Researcher: A tyrosine stands out on the helical face of our target, the HEPN domain-containing protein pEK499-p136 from Labilibaculum filiforme, and a 92-residue minibinder is modelled against that face.

The target sequence is: MQHDFEDHEIKFHTHQLYYNSIFISLYSFLEKKMNQLCKLAEKENILKLNDLNGNGVIKYYNYITKVLLIDLNTVEDEWELIKKYNKLRNQLVHSPVNTIDNKNSNLITIFKSIANLNYKERENSFTFEIADKQLLLDFKKAINSFLHEVFYERIKH

The starting binder is: MSLDEIFDILERLQQLLIENLESDNSEEVFERFMKKSPNASQVFFLFFLYFSFYDEADEGDDPEEFKEILASLIDEEILKDLVEFAPMLADS

Predicted structure:
Amino acid sequence: MQHDFEDHEIKFHTHQLYYNSIFISLYSFLEKKMNQLCKLAEKENILKLNDLNGNGVIKYYNYITKVLLIDLNTVEDEWELIKKYNKLRNQLVHSPVNTIDNKNSNLITIFKSIANLNYKERENSFTFEIADKQLLLDFKKAINSFLHEVFYERIKH
Amino acid sequence: MSLDEIFDILERLQQLLIENLESDNSEEVFERFMKKSPNASQVFFLFFLYFSFYDEADEGDDPEEFKEILASLIDEEILKDLVEFAPMLADS
């Protein structure tokens, strides 16, 4: 009985660690590619990346669309998904037990809308975990489509 | 091993995890590494920290201080396990 529970916990933790490691790998890849594009572009621009408020992929997206004036309408669906994953990434990095205060109803609504993200709702907390490899496959597909369009539009201009 | 070489290994692992995502073998390789390697949790804590805060490493208030913090988390046992993991994934 005790040995069976320990084996289950080891496999469960390994599974979560695997999915979280891939998620952060995908997110970091996206963030680095967007940063690299912004850094190259700012050499030719009066407005620098540090002149914008914010950080990370949201800031890079704003630089690309509002400073470089690149139209990313064709990948708006991918960007909406990436914004949800930005929220997930921030919680994974800053919440050691994958928990959201249940008073944060907007964030909870976003998390409930993420396909293949498991969650448990308690009176005082909302907990979550990446439940299925399909979440990671969807993320990889969105990243590839989004970056392809971003770099295509940059080269065209 | 220099800090730059360690970062290269971490970025190699990132690429392998992304490239092998569609493969059914990669999760099995990951599980074997977790069972074989006594410092696997520390390897993945280092991995997670590096990729979560890469801006601090390159563009933060004190990038050399952040790199020194990362270096302080690495001992020879952790490094040995880190170096073994990439070939295991590449062979999957």

How do they fit together?

Modeller: That tyrosine is the target's Y18, which meets the binder's second helix. The binder's first helix runs past target I22, S25 and K140, and its third past target I24, V93 and K32. Every structure here, and every gain, loss or tie, is calculated rather than measured.

Researcher: All mutations are in the binder, and each variant is built on and compared with the best design so far. What happens to binding with E19D and F48S?

Modeller: It is predicted to go down. F48, in the third helix, rests on target I24, L92 and V93, whereas serine only grazes target S21 and I24. Position 19, in the first helix, brushes target K140 with either acid. Uncovering the hydrophobic patch may be the cost, though the mutations are not separated.

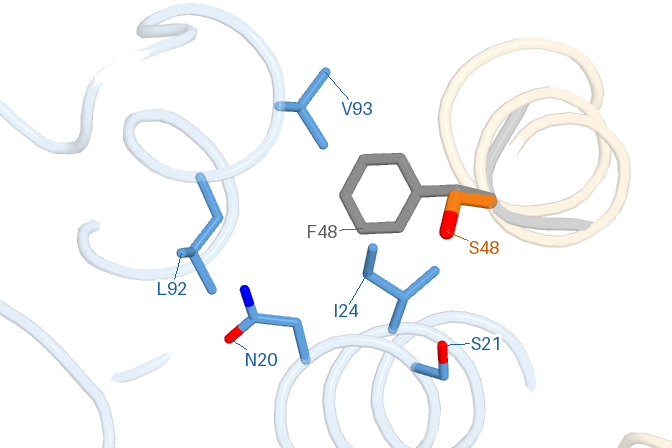
F48S near target I24, L92 and V93, with the old side chain gray, the new one orange and target residues blue. These views use one predicted model apiece and draw its polar contacts as dashes; the text follows the consensus of the predictions, so the two can differ.

Researcher: True or false: with D24K and S52D, predicted binding falls below the starting design's.

Modeller: True, far below. Lysine at loop position 24 loses a faint contact with target K133, where like charges could repel. In the third helix, D52 stays against target V93 but trades a backbone hydrogen bond to target R89 for a salt bridge. Binder Q14 also loses its hydrogen bond to target S25, so a new charge pair need not mean a better interface.

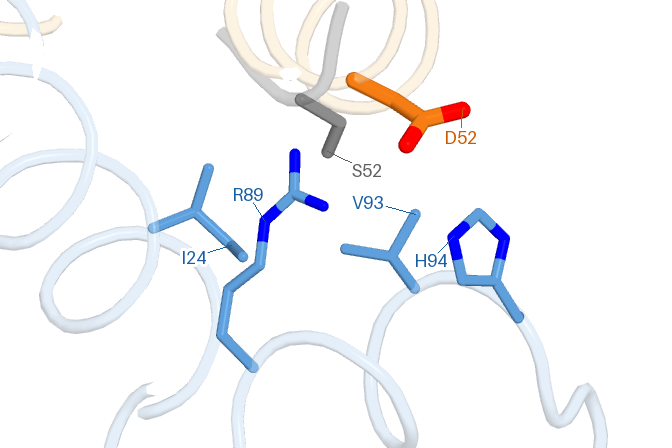
S52D with target I24, R89, V93 and H94.

Researcher: Does the variant with F44Y and F47M bind less well?

Modeller: Yes, much less well in the prediction. Both sit in the third helix. Tyrosine keeps F44's contact with target S21 but loses target L17, while methionine has no stable contact where F47 lay against target S21 and I24. Thinner nonpolar packing is a plausible cause.

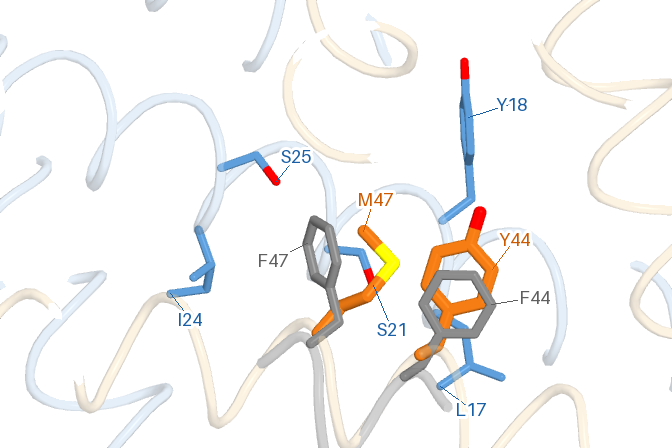
F44Y and F47M with target L17, S21 and I24.

Researcher: Comment on whether F48G with F51N favours or disfavours binding.

Modeller: The pair is predicted to disfavour it. Glycine gives up F48's hold on target I24, L92 and V93, and tends to loosen a helix. One turn along, N51 keeps F51's contacts with target I24 and S28 and adds a hydrogen bond to S28, which apparently does not compensate.

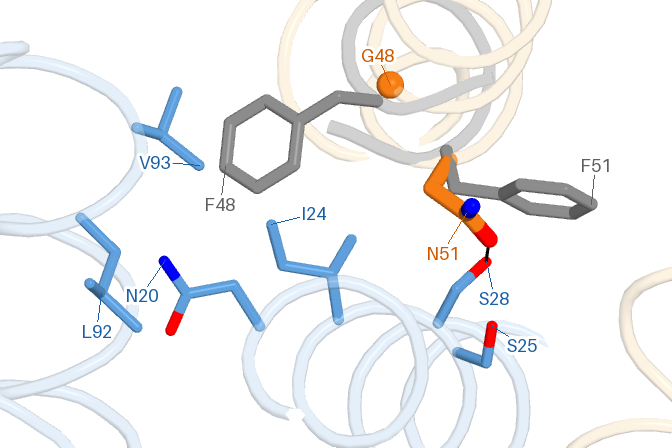
F48G and F51N with target I24, S28, L92 and V93.

Researcher: Is the variant with F30H and M34F worse at binding?

Modeller: Yes, far worse, as modelled. In the second helix, F30 spans target T14, L17 and Y18, but the more polar histidine keeps only Y18. F34 touches target T14 and L17 just as methionine does. Binder S26 and E27 also lose hydrogen bonds to target Y18 and H15, suggesting that this helix sits less snugly.

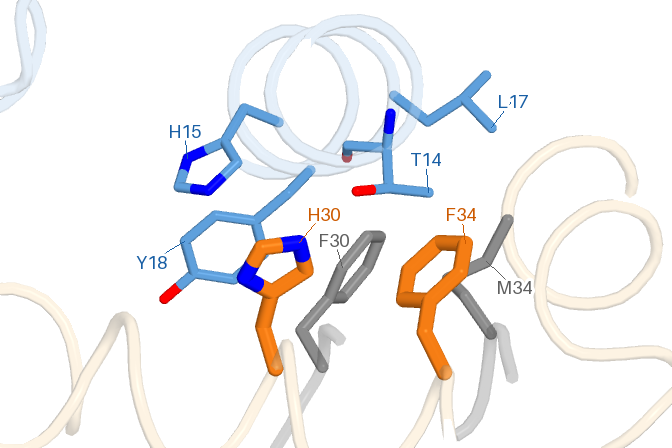
F30H and M34F with target T14, L17 and Y18.

Researcher: Is the variant with Q14Y and L17E going to bind worse?

Modeller: Yes, it is expected to. In the first helix, Y14 reaches target F29 but loses glutamine's hydrogen bond to the target S25 backbone. E17 still meets target I22, placing a charge against a hydrocarbon side chain. Binder I18 also comes away from target S25 and F29. Any of these could contribute.

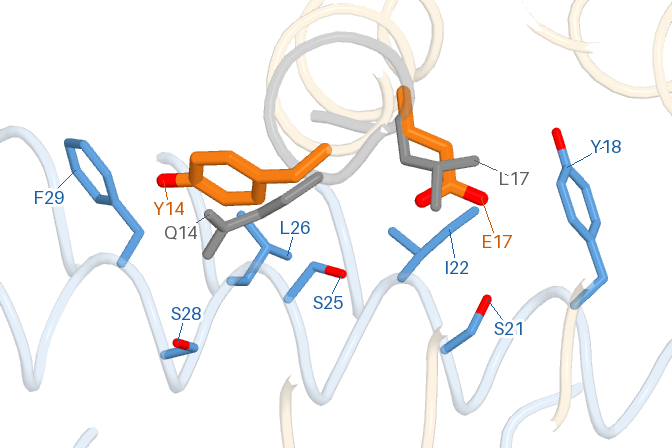
Q14Y and L17E with target I22, S25 and F29.

Researcher: What happens to binding with E22D and D58Q?

Modeller: It likely goes up, making this the best design so far. At the end of the first helix, the shorter D22 keeps the salt bridge to target K140 and lets go of target L137. Position 58, in the third helix, has no lasting target contact either way. Binder E27 shifts from target Y18 to Y19, gaining a hydrogen bond, but the contacts do not clearly explain the improvement.

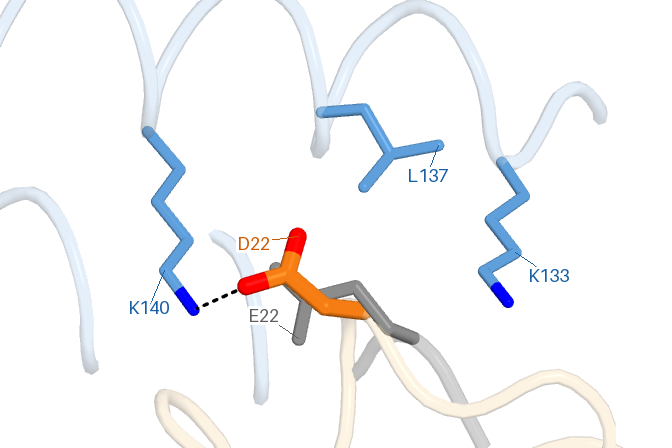
E22D with target K133, L137 and K140.

Researcher: True or false: adding E19D and E59N weakens predicted binding.

Modeller: False; it stays about level, and neither is kept. Position 19 still skims target K140. In this design E59, in the third helix, only brushes target N35, and asparagine lightly touches target N35, K39 and Y60. Such marginal contacts probably leave little to lose.

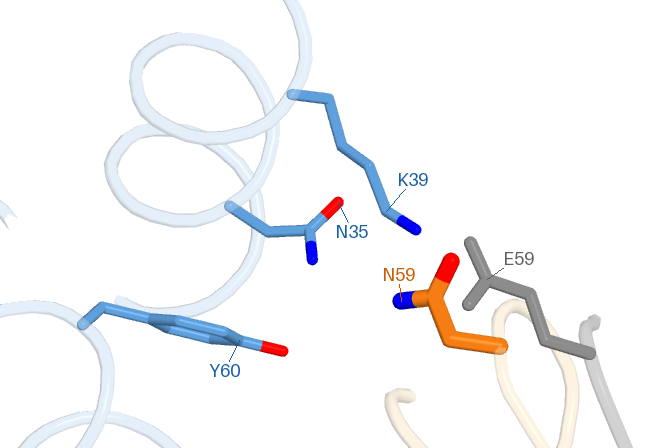
E59N with target N35, K39 and Y60.

Researcher: Does the variant with E19D and F47I bind less well?

Modeller: No, it is predicted to bind better, and both mutations join E22D and D58Q in the best design so far. D19 remains peripheral to target K140. F47 covers target S21, I24 and S25 here, while isoleucine touches just S21. A compact, branched side chain may let the helix settle better, but the contacts show no gain and neither mutation is tested alone.

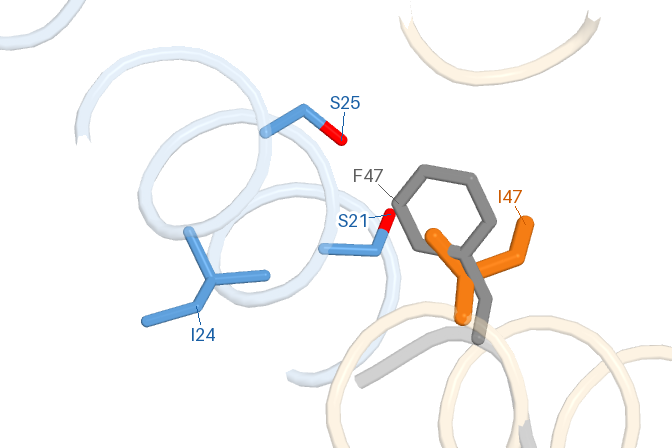
F47I with target S21, I24 and S25.

Researcher: Comment on whether E27K with S52M favours or disfavours binding.

Modeller: It strongly disfavours binding in the prediction. E27, in the second helix, hydrogen-bonds to target H15 and Y19; lysine cannot accept such bonds and finds no stable partner. M52 keeps serine's contacts with target R89 and V93 but loses target I24. The charge reversal is a reasonable suspect, though not isolated.

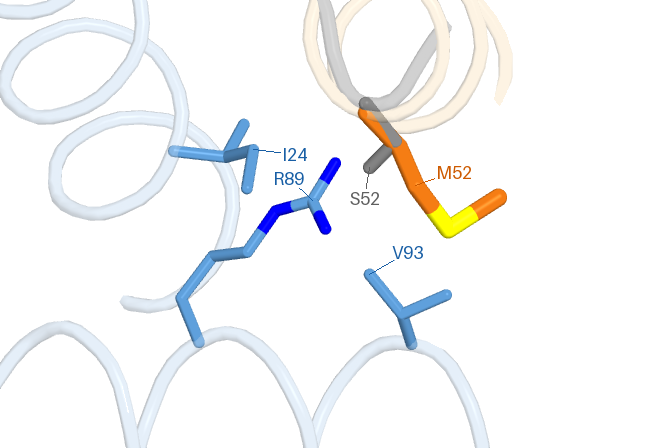
S52M with target I24, R89 and V93.

Researcher: Is the variant with F44N and E59N worse at binding?

Modeller: Yes, the computed drop is large. F44 now lies across target T14, L17 and Y18. Asparagine retains only L17, while adding a hydrogen bond to target S21. N59 gives up the salt bridge that E59 makes with target K39 in this design. Both hydrophobic cover and a charge pair go, and either could matter.

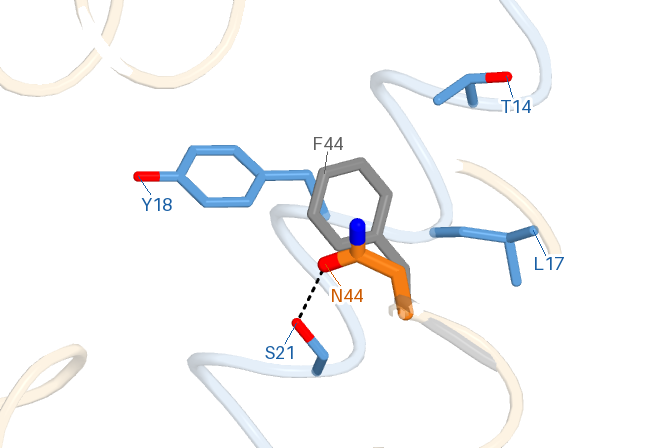
F44N with target T14, L17, Y18 and S21.

Researcher: Is the variant with F44W and F85I going to bind worse?

Modeller: Yes, far worse by the prediction. Tryptophan keeps target L17 and Y18 but exchanges T14 for S21, and binder E27 loses its hydrogen bond to target H15. In the fifth helix, I85 drops F85's faint contact with target Y18. With tyrosine and asparagine also in poorer variants, position 44 may need phenylalanine's particular size and nonpolar ring.

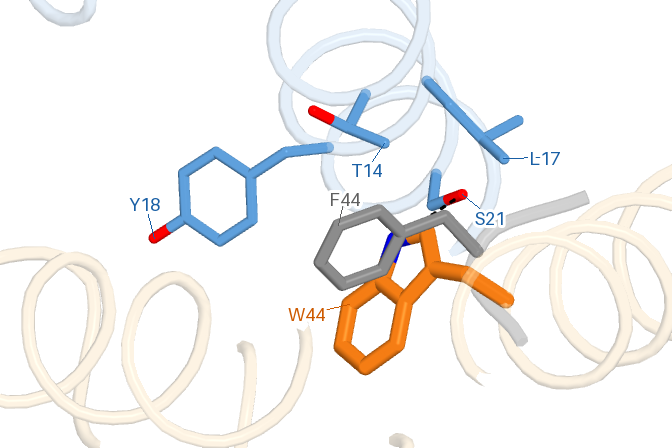
F44W with target T14, L17, Y18 and S21.

Researcher: What happens to binding with L21R and F85Y?

Modeller: Predicted binding falls sharply, and the binder cannot be placed reliably, so there are no new contacts to read. L21, in the first helix, nestles among target I22, K133, L136, L137 and K140, while F85 only grazes target Y18. Arginine would put a positive charge into a greasy pocket flanked by lysines, making it the likelier cause.

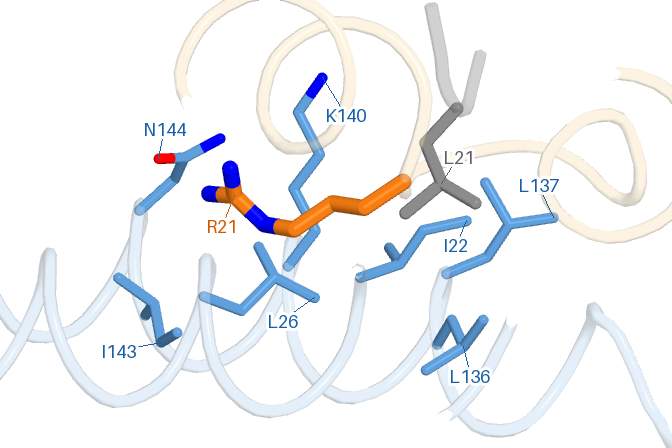
L21R, laid onto the earlier design's pose, with target I22, L136, L137 and K140.

Researcher: True or false: with M34L and F51N, the binder is predicted to bind less well.

Modeller: False; it comes out about the same, and neither is carried forward. Leucine preserves methionine's packing on target K11 and T14. N51 stays against target I24 and S28 and hydrogen-bonds to target S25. A polar side chain seems acceptable beside these serines, hinting that glycine was the greater burden in the variant with F48G and F51N.

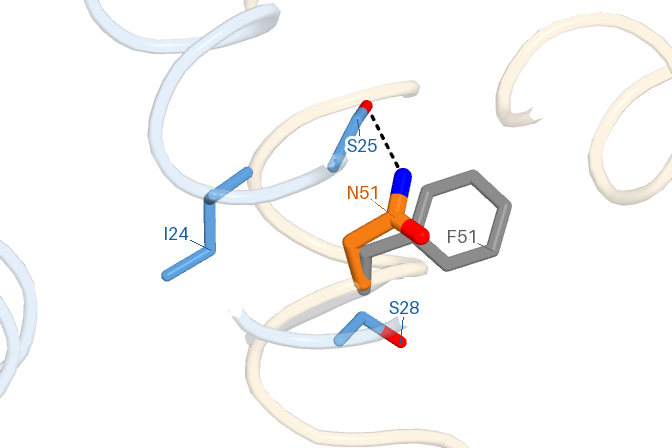
F51N with target I24, S25 and S28.

Researcher: Does the variant with Q14A and Y54M bind less well?

Modeller: Yes, less well as computed. Q14 hydrogen-bonds to target K32 and the S25 backbone, which alanine's methyl group cannot do. In the third helix, methionine loses Y54's packing against target K32, and binder E11's salt bridge to that lysine disappears too. Leaving it without these partners may explain the decline.

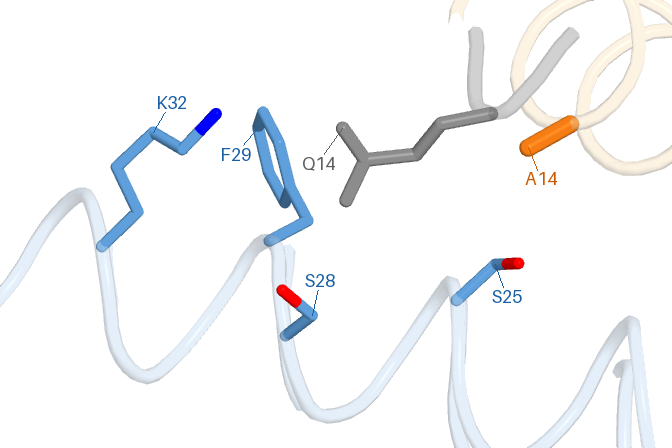
Q14A with target S25, S28, F29 and K32.

Researcher: Comment on whether Q14E with L21K favours or disfavours binding.

Modeller: It is predicted to disfavour it heavily, with no trustworthy placement of the binder. Glutamate lacks the amide hydrogen that Q14 can donate to the target S25 backbone. Lysine, like arginine, would bring positive charge into the pocket by target I22 and L136. Both explanations are inferences from the earlier structure.

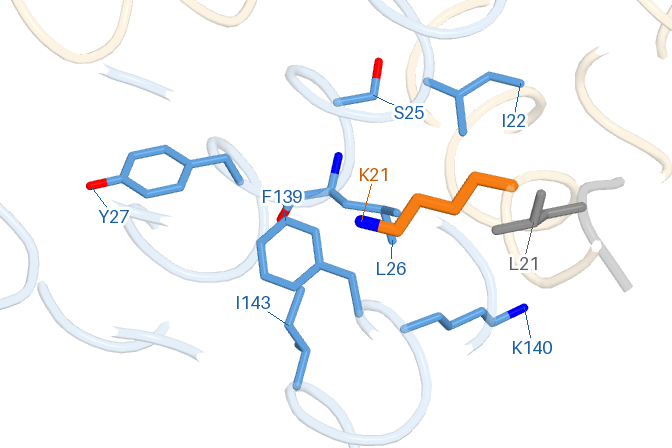
L21K, laid onto the earlier design's pose, with target I22, L26 and K140.

Researcher: Is the variant with M34V and F48S worse at binding?

Modeller: No, the predictions are comparable, and the best design so far stands. Valine only brushes target T14, where methionine packs against it and K11. S48 gives up target N20, I24, L92 and V93 but hydrogen-bonds to the target S21 backbone. That bond, absent from the earlier F48S variant, may compensate, although the surrounding sequence also differs.

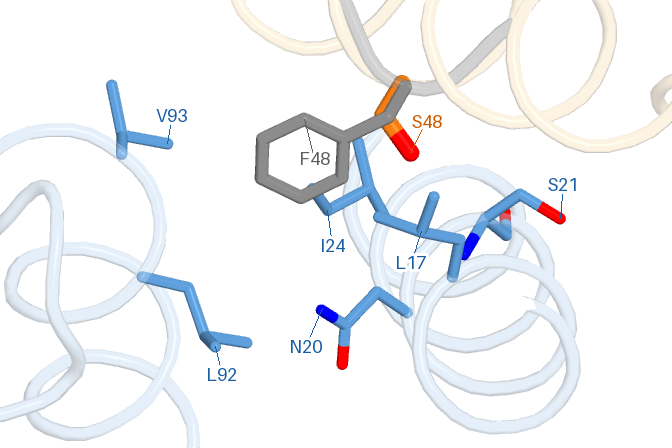
F48S with target N20, S21, I24, L92 and V93.

Researcher: Is the variant with L21A and F30P going to bind worse?

Modeller: Yes, it is expected to be far worse. A21 keeps the backbone hydrogen bond to target K133 but leaves leucine's pocket empty. Of F30's contacts with target K11, T14, H15 and Y18, proline retains only Y18, and it may distort the second helix. Hydrophobic packing shrinks at both positions, so the blame cannot be divided.

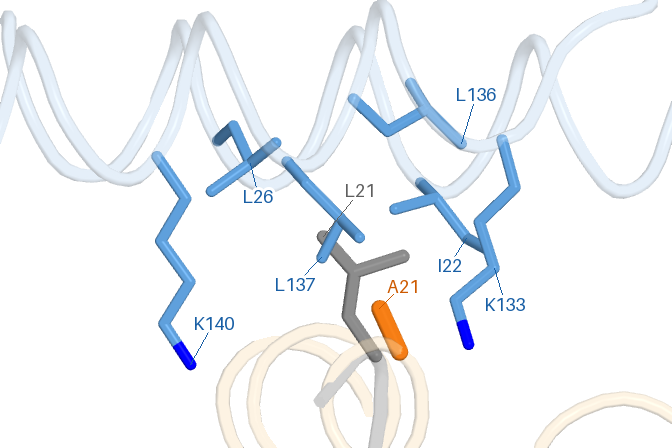
L21A with target I22, K133, L136, L137 and K140.

Researcher: Which design is best overall, and what does this target want?

Modeller: The one carrying E19D, E22D, F47I and D58Q, which is predicted to bind far better than the start, with a confidently modelled interface.

Its sequence is: MSLDEIFDILERLQQLLIDNLDSDNSEEVFERFMKKSPNASQVFFLIFLYFSFYDEAQEGDDPEEFKEILASLIDEEILKDLVEFAPMLADS

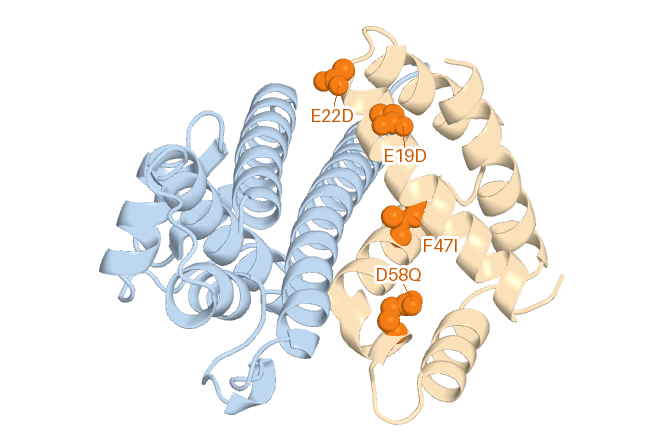
The final complex, with the target pale blue, the binder pale orange and the changed side chains as orange spheres.

Since the mutations come in pairs, preferences at single positions are inferred. The predictions favour leucine at binder position 21, filling the pocket by target I22, L136 and L137, and phenylalanines at 30 and 44, covering the patch around target T14 and Y18. Around these, they favour glutamine at 14 for target S25 and K32, aspartate at 22 for target K140, and glutamate at 27 for target H15 and Y19. Isoleucine suits 47, and serine remains the choice at 52.

There seems to be more freedom at binder positions 34 and 51, and at 48 depending on context. The predictions argue against positive charge or a cavity at 21, histidine or proline at 30, larger or more polar replacements at 44, and charge reversal at 27.